Designing an antibody Fv against nucleoside 2-deoxyribosyltransferase

The target is nucleoside 2-deoxyribosyltransferase: MNNNLIYICSPYRGEVERNLEYARELTRLALDNSFVPITPHLYLTQVVNDEDRRERERGMSAGKELLQHCKYILIGSRYGLSEGMLEEIKLAMQYEKIELAPSKDGKLIVVYGGQQE

The starting Fv, with VH and VL each numbered sequentially: VH: DVQLQESGPSLVKPSQTLSLTCSVTGDSITSGLWSWIRKFPGNRLEYMGYVDNFGITSYNPSLKSRISITRDTSKNQYYLDLNSVTTEDTATYYCANLDLDYWGQGTLVTVSA VL: DIVLTQSPATLSVTPGNSVSLSCRASQSIYSVLHWYQQKSHESPRLLIKYSSNRESGIPSRFRGRGRGTRFRLSINSVETEDFGMYFCQQDVQEHRTFGGGTKLEIK

Folding the sequences together gives this model.
């Protein structure tokens, strides 16, 4: 069984309740498409004080380490790309992760990577 | 099938408020982003803003504080109000859900004295 | 704001020939760029999402490519139904922006 870990890249700061619901939606979409979703902003944000710089840095560092272990990144651009999302996308590019995005039919499409069919 | 239909006046006088309705059938406006987009006579498209499933809005900064997008979930409708219009607001107005590629047919609104 | 500059503004082509339309972004938008077609008297229609992903029902003669700031839409062997306006659009900013458009017309 190959590793189907997919990192969920979507916003958290700003409209937090809305952004968490979108993260849940993307997490469910990944599950429905036979991926194993890794969504740190659904759980790390429950245990770190995002307003404390040191705690925020630890949470972000943990999320980036989790991304490193994922083969895929799912980019949820419904509400634009936040600064945190841009950092994750740059890291995914550096590590050559396969980049996916949602499609309107409840499927995922390849944005970049996965050159072979 | 999902359908979006714009309705409202085709002629508005300068300084008045342009008010349009988008009636949505076949899907609920409590899911996704519901947008207004306009096309000027020179074929330029401008994204005006959206209302989302939480009722949160986001507007194009170029429209300053003249724009308001609201909704009535019991009627499955959302609305555009554009205040203090000028002849430069003459355009074809579309309601749309871009993520699903749903568009209304568009309604031409002319701003003329 | 992210400015999308499309070129050429007008492209005249004989059916059967191939064309390439350009969209340039004022800053990196990664691959978050979409292409729309709008024919006369019709609403816009999504052709390609995320630079290269054709929407369902879009003919394979439409191909997109690009990443970063430079994007292209190619149409191989243009057919008569392809004439109209083509717009690029970005989703990096919440309020989204469209390019100025390229008009594809018969030569």
């Amino acid at each position: 069984m190959n590793n189907n870990l997919i990192y969920i890249c979507s916003p958290y700061r700003g409209e937090v309740e809305r952004n968490l619901e979108y993260a849940r939606e993307l997490t469910r979409l990944a599950l429905d498409n036979s991926f194993v979703p890794i969504t740190p902003h659904l759980y790390l944000t429950q245990v770190v004080n995002d307003e404390d710089r040191r705690e925020r840095e630890r949470g972000m560092s943990a999320g980036k380490e989790l991304l490193q272990h994922c083969k895929y990144i799912l980019i949820g651009s419904r509400y634009g790309l936040s600064e945190g999302m841009l950092e994750e996308i740059k890291l995914a590019m550096q590590y050559e992760k396969i980049e996916l995005a949602p499609s309107k039919d409840g499927k995922l499409i390849v944005v970049y990577g996965g050159q072979q069919e | 099938d999902v359908q979006l239909q714009e309705s409202g006046p085709s002629l508005v006088k300068p300084s008045q408020t342009l008010s349009l309705t988008c009636s949505v059938t076949g899907d609920s406006i409590t899911s996704g982003l519901w947008s207004w987009i306009r096309k000027f006579p020179g074929n330029r498209l401008e994204y005006m803003g959206y209302v989302d499933n939480f009722g949160i809005t986001s507007y194009n900064p170029s429209l300053k504080s003249r724009i308001s997008i609201t909704r009535d979930t019991s009627k499955n409708q959302y609305y555009l109000d554009l205040n203090s219009v000028t002849t430069e607001d003459t355009a074809t107005y579309y309601c749309a859900n871009l993520d699903l590629d749903y568009w209304g047919q568009g309604t031409l609104v002319t701003v003329s004295a | 704001d992210i400015v999308l500059t499309q070129s050429p503004a007008t492209l005249s082509v004989t059916p059967g020939n191939s064309v390439s339309l350009s969209c340039r972004a004022s800053q990196s938008i990664y691959s978050v760029l979409h292409w729309y077609q709008q024919k006369s008297h019709e609403s816009p229609r999504l052709l390609i999402k995320y630079s290269s992903n054709r929407e369902s029902g879009i003919p394979s003669r439409f191909r997109g490519r690009g990443r970063g700031t430079r994007f292209r839409l190619s149409i191989n062997s243009v057919e008569t139904e392809d004439f109209g306006m083509y717009f690029c659009q970005q989703d990096v900013q919440e309020h989204r922006t469209f390019g100025g458009g390229t008009k594809l017309e018969i030569k």

Every structure and change in binding described here is a computational prediction, not an experimental observation.

What happens when VL Y30G strips away a tyrosine that rests against Leu86, Ile89, Lys90 and Met93 on a target helix? Predicted binding is greatly reduced. Glycine makes no lasting contact, and although VL Val32 and Val92 pick up contacts nearby, they apparently cannot replace a ring covering this largely hydrophobic patch.

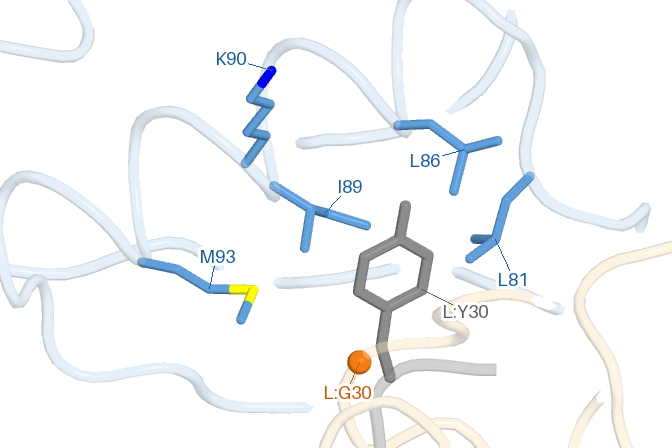
VL Y30G, with the old side chain in gray, the new residue in orange and target Leu81, Leu86, Ile89, Lys90 and Met93 in blue. The close-ups each come from a single predicted structure, whose polar contacts are dashed; some don't hold up in repeat predictions, and the text doesn't count them.

VL Val92 lies against target Leu81, and their backbones share a hydrogen bond. What does trimming it with V92A do? The substitution is predicted to be beneficial, and this becomes the best design so far. Alanine keeps the backbone bond, while VL Tyr30 shifts from target Leu86 and Lys90 toward Ile75 and Glu99, hydrogen bonding to the latter. A smaller side chain may let the neighboring loops settle more comfortably.

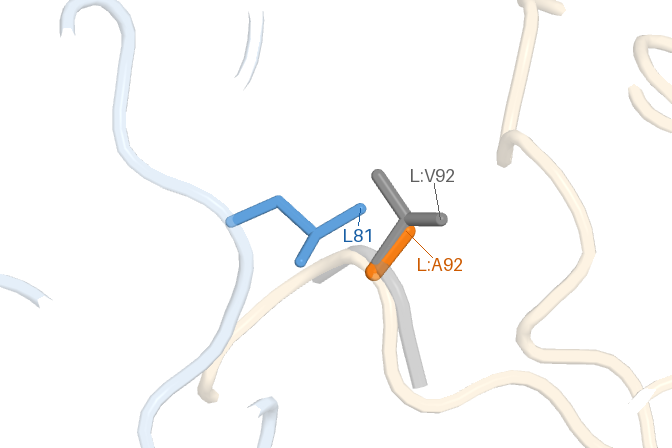
VL V92A beside target Leu81.

How does the new design respond to VL Y30V, E55L and A92L together? VL Tyr30 now touches target Ile75, Leu81, Ile89, Met93, Glu99 and Val111, VL Glu55 forms a salt bridge with target Lys104, and VL Ala92 holds the backbone bond. The set is expected to hurt badly. VL Val30 and Leu55 only graze the target, while Leu92 keeps the bond and adds packing on target Leu81. Lost ring contacts, lost charge pairing and added bulk could each contribute.

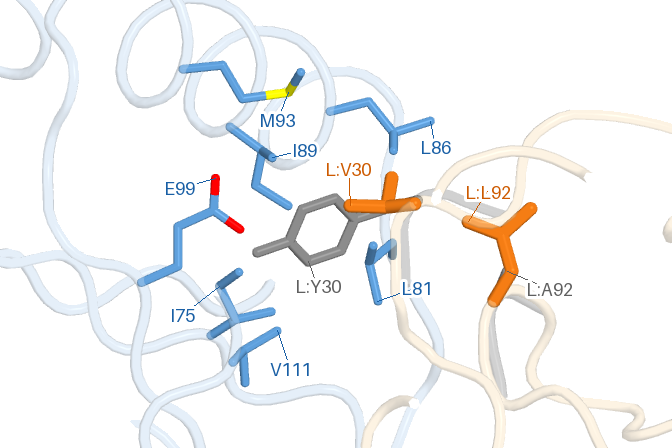
VL Y30V and A92L among target Leu81, Leu86, Ile89, Met93 and Glu99.

What about VL S31T, N53D and R96K? In VL, Ser31 brushes target Val111, Asn53 touches target Ile109 and hydrogen bonds to the backbone of Val110, and Arg96 bonds to the backbone of target Arg78. Predicted binding is reduced. Threonine and lysine preserve their predecessors' contacts, but aspartate loses the bond to Val110, and VL Tyr30 slips off Val111. Aspartate lacks the amide hydrogens that asparagine can donate, which may explain part of the cost.

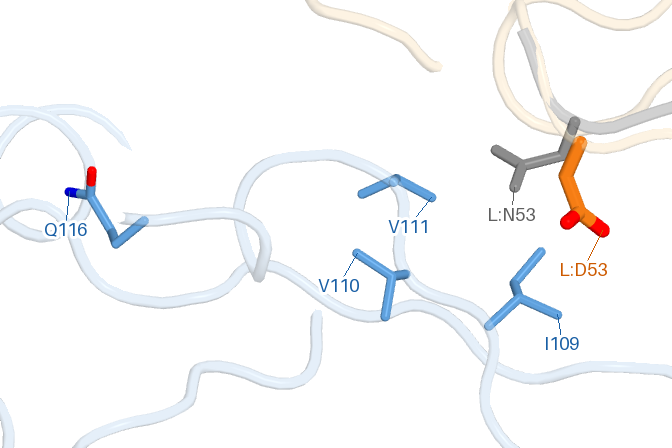
VL N53D near target Ile109, Val110, Val111 and Gln116.

VH Ile56 leans on target Glu15 and Arg18. How does a more polar ring, I56H, fare beside these charges? It is predicted to be neutral and is not kept. Histidine hardly reaches either residue and VH Phe54 leaves target Glu17, but VH Asp52 gains a hydrogen bond to target Tyr79, so small changes may cancel.

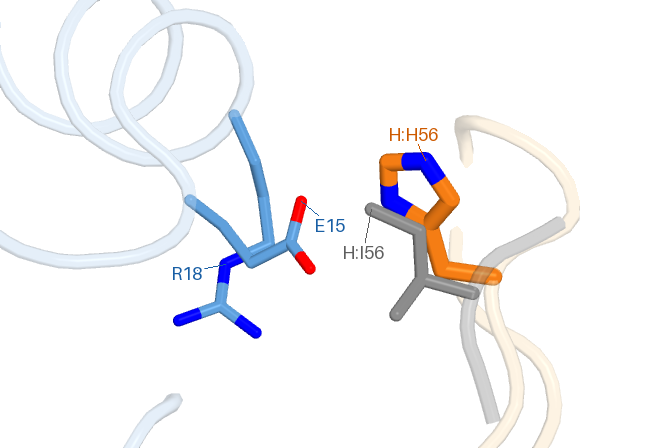
VH I56H beside target Glu15 and Arg18.

What follows from combining VH Y50N and L100R with VL E94M? VH Tyr50 skims target Arg18 and Tyr79, VH Leu100 sits against target Lys104, and VL Glu94 pairs with Arg18 while touching Tyr79. The combination is predicted to be strongly deleterious. The Fv docks differently, with neither new VH residue in steady contact and VL Met94 against target Gln94. Removing a salt bridge and placing a positive charge near Lys104 are both plausible causes.

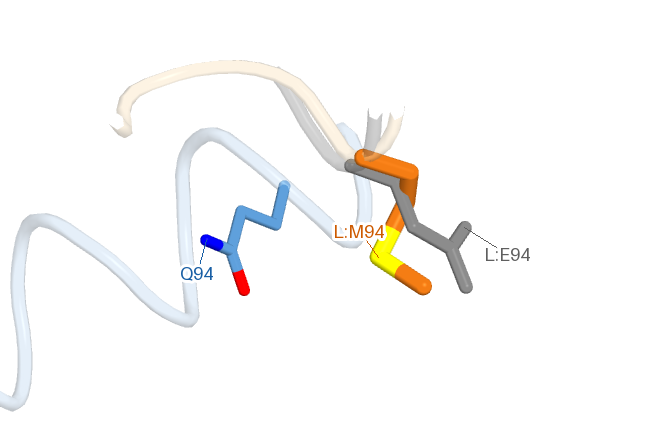
VL E94M near target Gln94, with the old binder overlaid on the new pose.

Suppose VH F54W enlarges the ring lying on target Glu17, Arg18 and Glu21, VL Y30M replaces the ring beside target Ile89 and Met93, and VL A92Q lengthens the residue bonded to target Leu81. What is the net effect? Predicted binding is sharply reduced. Tryptophan keeps the same partners and glutamine keeps the bond while resting on Leu81, but methionine retains only Ile89. The thinner packing is a suspect, though the trial cannot separate it from the added bulk elsewhere.

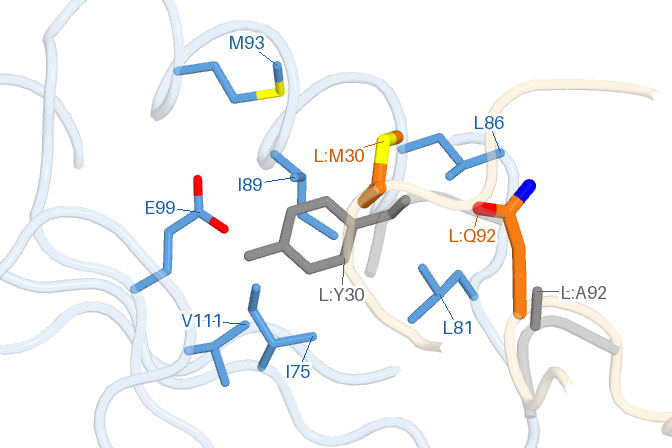
VL Y30M and A92Q with target Leu81, Leu86, Ile89 and Met93.

VL Tyr30 touches the target's acidic Glu99 as well as its hydrophobic patch. What does a positive charge, Y30R, do there? It is expected to hurt a great deal. Arginine forms no salt bridge with Glu99 and only brushes target Leu81, Leu86, Ile89, Lys90 and Met93. A flexible cation probably sits poorly among nonpolar side chains and next to a lysine.

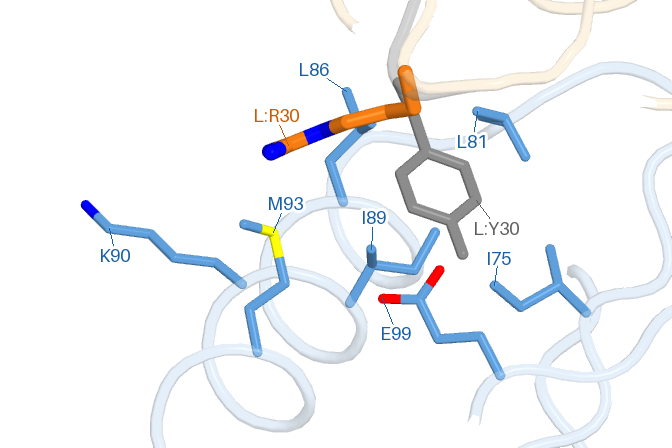
VL Y30R among target Leu86, Ile89, Lys90, Met93 and Glu99.

Where do VH I56L, VL Y30T and VL E94D lead? They replace, respectively, the isoleucine on target Glu15 and Arg18, the tyrosine on the hydrophobic patch, and the glutamate that meets target Arg18 and Tyr79. Predicted binding is essentially unchanged, and the set is not adopted. Leucine keeps both partners, threonine holds only target Ile89, and the shorter aspartate keeps Tyr79 but loses the salt bridge. The contacts do not explain this tolerance, which cautions against calling the ring indispensable.

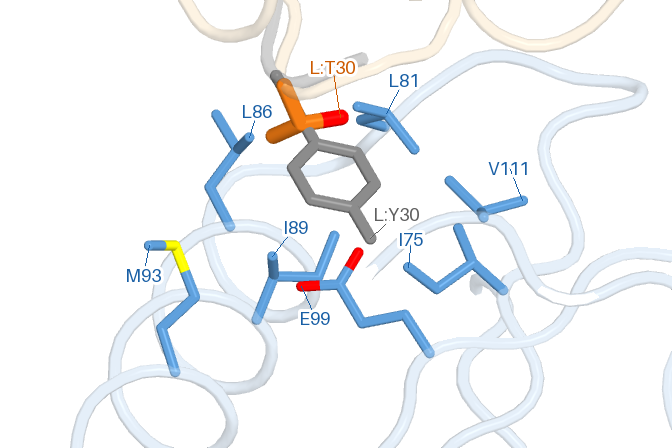
VL Y30T with target Leu81, Ile89, Met93 and Glu99.

How much does a hydroxyl group matter? VL Y50F removes it from a tyrosine lying across Ala101, Ile109 and Val111 on the target's strands. The substitution is predicted to be highly deleterious. Phenylalanine ends up against target Leu86 and Lys90, implying a repositioned Fv. The hydroxyl may help set the orientation: it bonds to target Ser77 in the starting design, although that bond is not evident in the best design so far.

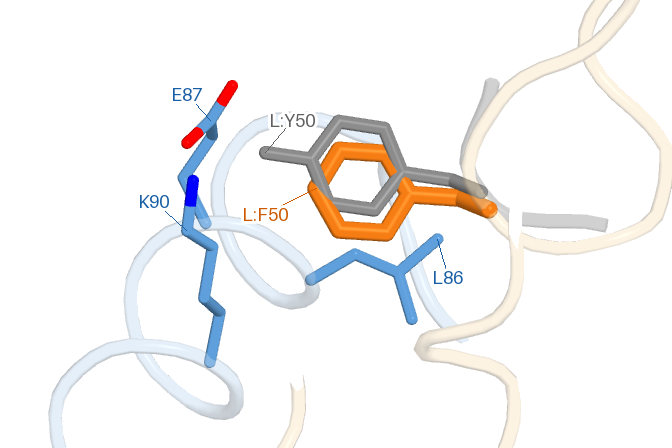
VL Y50F near target Leu86, Glu87 and Lys90, with the old binder overlaid on the new pose.

VL Arg96 hydrogen bonds to the backbone of target Arg78. What comes of putting a broad ring there with R96W? Predicted binding is much reduced. Tryptophan loses the bond and scarcely meets Arg78, probably because its rigid ring cannot place a donor where the long, flexible arginine or lysine can.

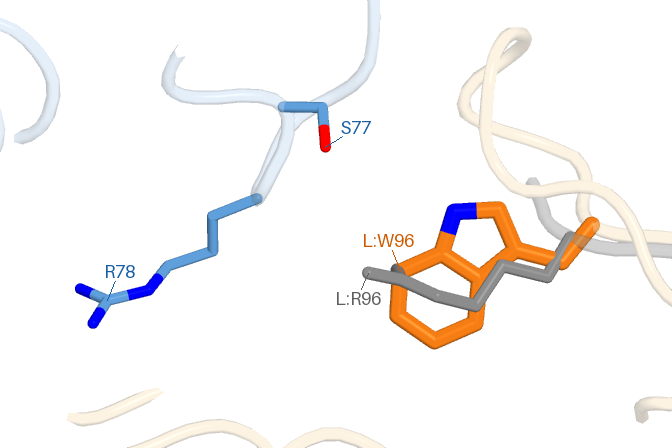
VL R96W beside target Ser77 and Arg78.

Does adding a methyl group with VH G32A change anything, given that the glycine lightly touches target Arg78? The predicted effect is neutral, and glycine stays. Alanine has no stable contact, suggesting that this position contributes little directly.

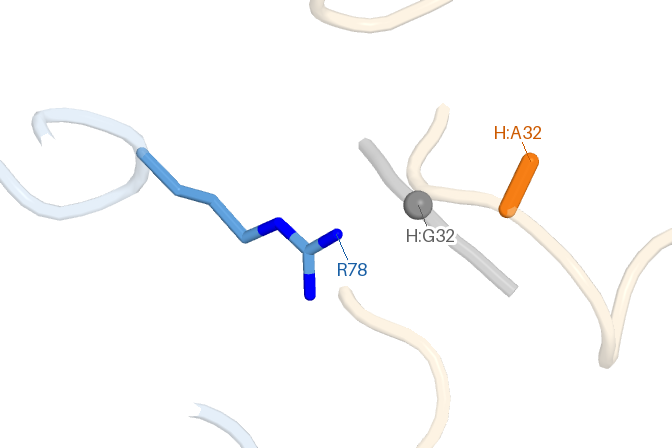
VH G32A near target Arg78.

What do VL V32Q, S52R and Q93T do together? VL Val32 grazes target Ser77 and Leu81, VL Ser52 has no steady partner, and VL Gln93 skims target Gly80. Predicted binding is improved, and all three join V92A in the best design so far. VL Gln32 hydrogen bonds to Ser77, the arginine brushes target Val111, Tyr112, Gly113 and Gln116, and the threonine stays near Gly80. VL Tyr30 also moves from target Ile75 and Glu99 back to Leu86. The new hydrogen bond is an attractive explanation, but its effect is not isolated.

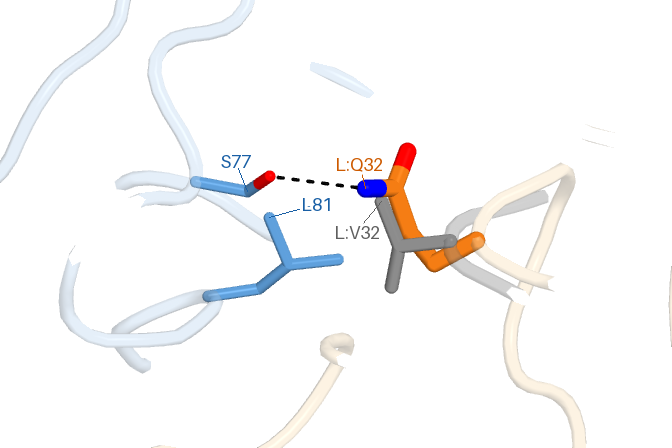
VL V32Q beside target Ser77 and Leu81.

VH Phe54 lies along Glu17, Arg18 and Glu21 of a target helix. How does a charge compare with a ring when F54K is made? Predicted binding is about the same, so phenylalanine remains. Lysine gives up the packing and forms a salt bridge with Glu21, apparently an even trade.

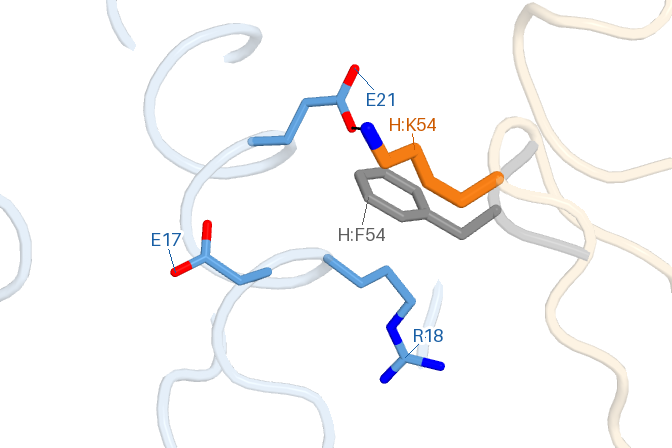
VH F54K with target Glu17, Arg18 and Glu21.

What should we expect from VL I29V, Y30F and R52S? VL Ile29 has no steady target contact, VL Tyr30 now covers target Leu86, Ile89 and Met93, and VL Arg52 has only its glancing contacts. The set is predicted to be neutral and is not carried forward. Valine and serine stay clear of the target, while phenylalanine covers the same patch plus target Leu81 and Lys90. Unless opposing effects cancel, neither this hydroxyl nor VL Arg52 matters much.

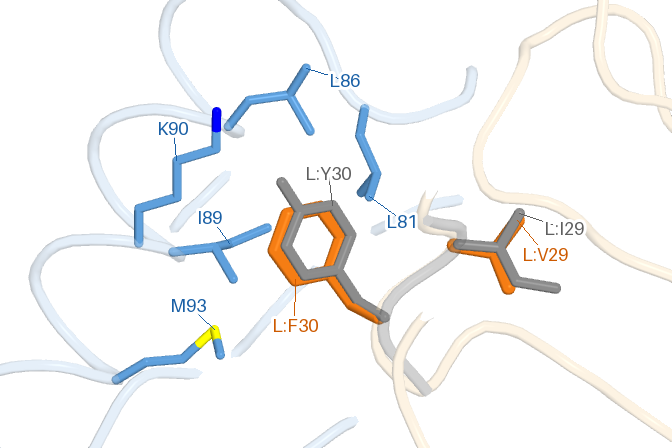
VL Y30F and I29V with target Leu81, Leu86, Ile89, Lys90 and Met93.

How do VH L33F, VH L100A and VL R96V play out? VH Leu33 presses on target Arg78 and Tyr79, VH Leu100 on target Lys104, and VL Arg96 bonds to the Arg78 backbone. Together they are expected to hurt. Phenylalanine keeps only Arg78, alanine hardly reaches Lys104, valine loses touch with the target, and VL Ala92 no longer packs against target Leu81. A salt bridge gained between VH Asp99 and Arg78 seems insufficient to offset these losses.

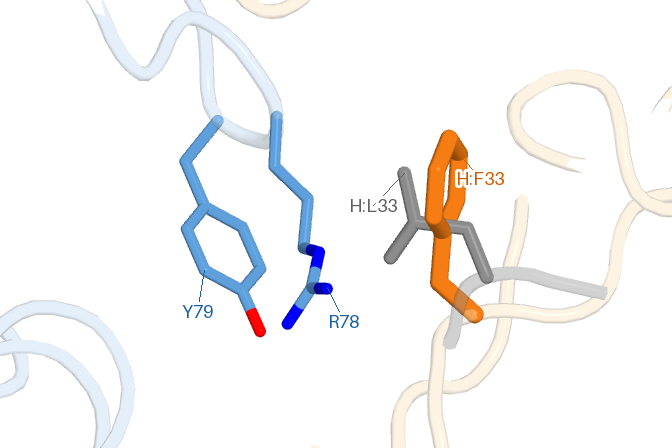
VH L33F beside target Arg78 and Tyr79.

What if VH F54V shrinks the side chain spanning target Glu17, Arg18 and Glu21? Predicted binding is unchanged, and the substitution is set aside. Valine reaches only Arg18, but VH Tyr50 gains a hydrogen bond to that arginine and contact with target Tyr79, which may compensate.

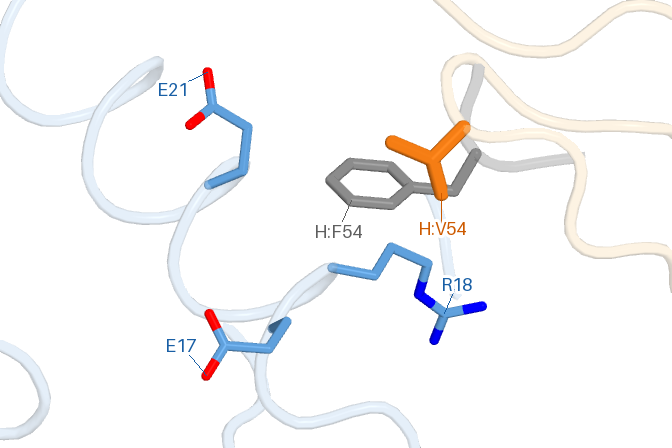
VH F54V with target Glu17, Arg18 and Glu21.

How does a larger ring, VL Y30W, fare where tyrosine covers target Leu86, Ile89 and Met93? It is predicted to be neutral, so tyrosine stays. Tryptophan keeps those partners and adds target Lys90, suggesting that tyrosine already covers the useful part of the patch.

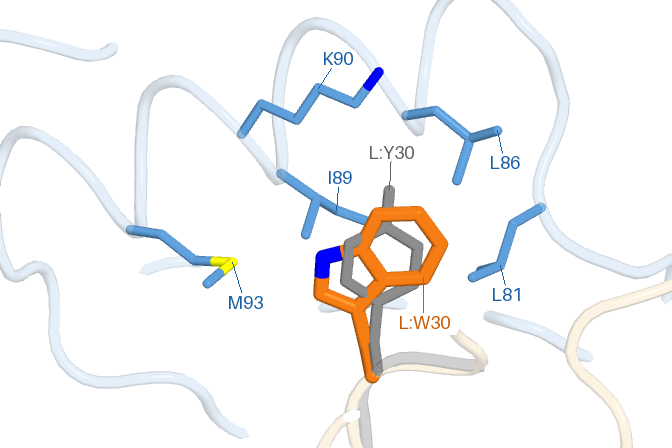
VL Y30W among target Leu81, Leu86, Ile89, Lys90 and Met93.

The best design overall carries VL V32Q, S52R, V92A and Q93T with VH unaltered, and its predicted binding is greatly improved over the start.

Its sequence is: VH: DVQLQESGPSLVKPSQTLSLTCSVTGDSITSGLWSWIRKFPGNRLEYMGYVDNFGITSYNPSLKSRISITRDTSKNQYYLDLNSVTTEDTATYYCANLDLDYWGQGTLVTVSA VL: DIVLTQSPATLSVTPGNSVSLSCRASQSIYSQLHWYQQKSHESPRLLIKYSRNRESGIPSRFRGRGRGTRFRLSINSVETEDFGMYFCQQDATEHRTFGGGTKLEIK

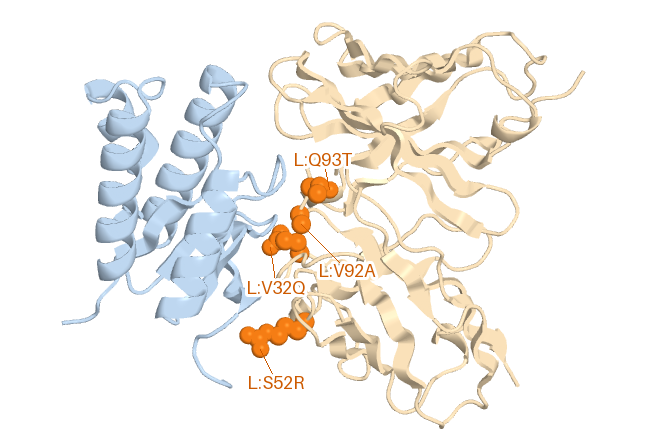
The whole final complex, with the target in pale blue, the binder in pale orange and the side chains that differ from the start as orange spheres.

So what does this target want from a binder? In the confidently modelled final complex, VL spans the target's hydrophobic helix face, its strands and the loop from Ser77 to Leu81. The predictions favor an aromatic ring at VL 30 over target Leu86, Ile89 and Met93, with tyrosine, phenylalanine and tryptophan all acceptable, although threonine is tolerated in one combination. At VL 50 they favor tyrosine, hydroxyl included. Along the loop they favor a small alanine at VL 92 and a long hydrogen bond donor at VL 96, and probably glutamine at VL 32 reaching target Ser77.

Other contacts look worth preserving, though none is tested alone: VL Asn53 with the backbone of target Val110, VL Glu55 and VH Leu100 with target Lys104, and VH Leu33 with target Arg78 and Tyr79. VH Asp52 and VL Glu94 pair with target Arg18, though the latter bridge is lost in one neutral trial, and the untested VL Arg67 pairs with target Glu99. VH 54 and 56 accept varied side chains without predicted gain.

The predictions argue against glycine or arginine at VL 30, phenylalanine at VL 50 and tryptophan at VL 96, and more tentatively against bulk at VL 92 or disturbing the partners of target Lys104.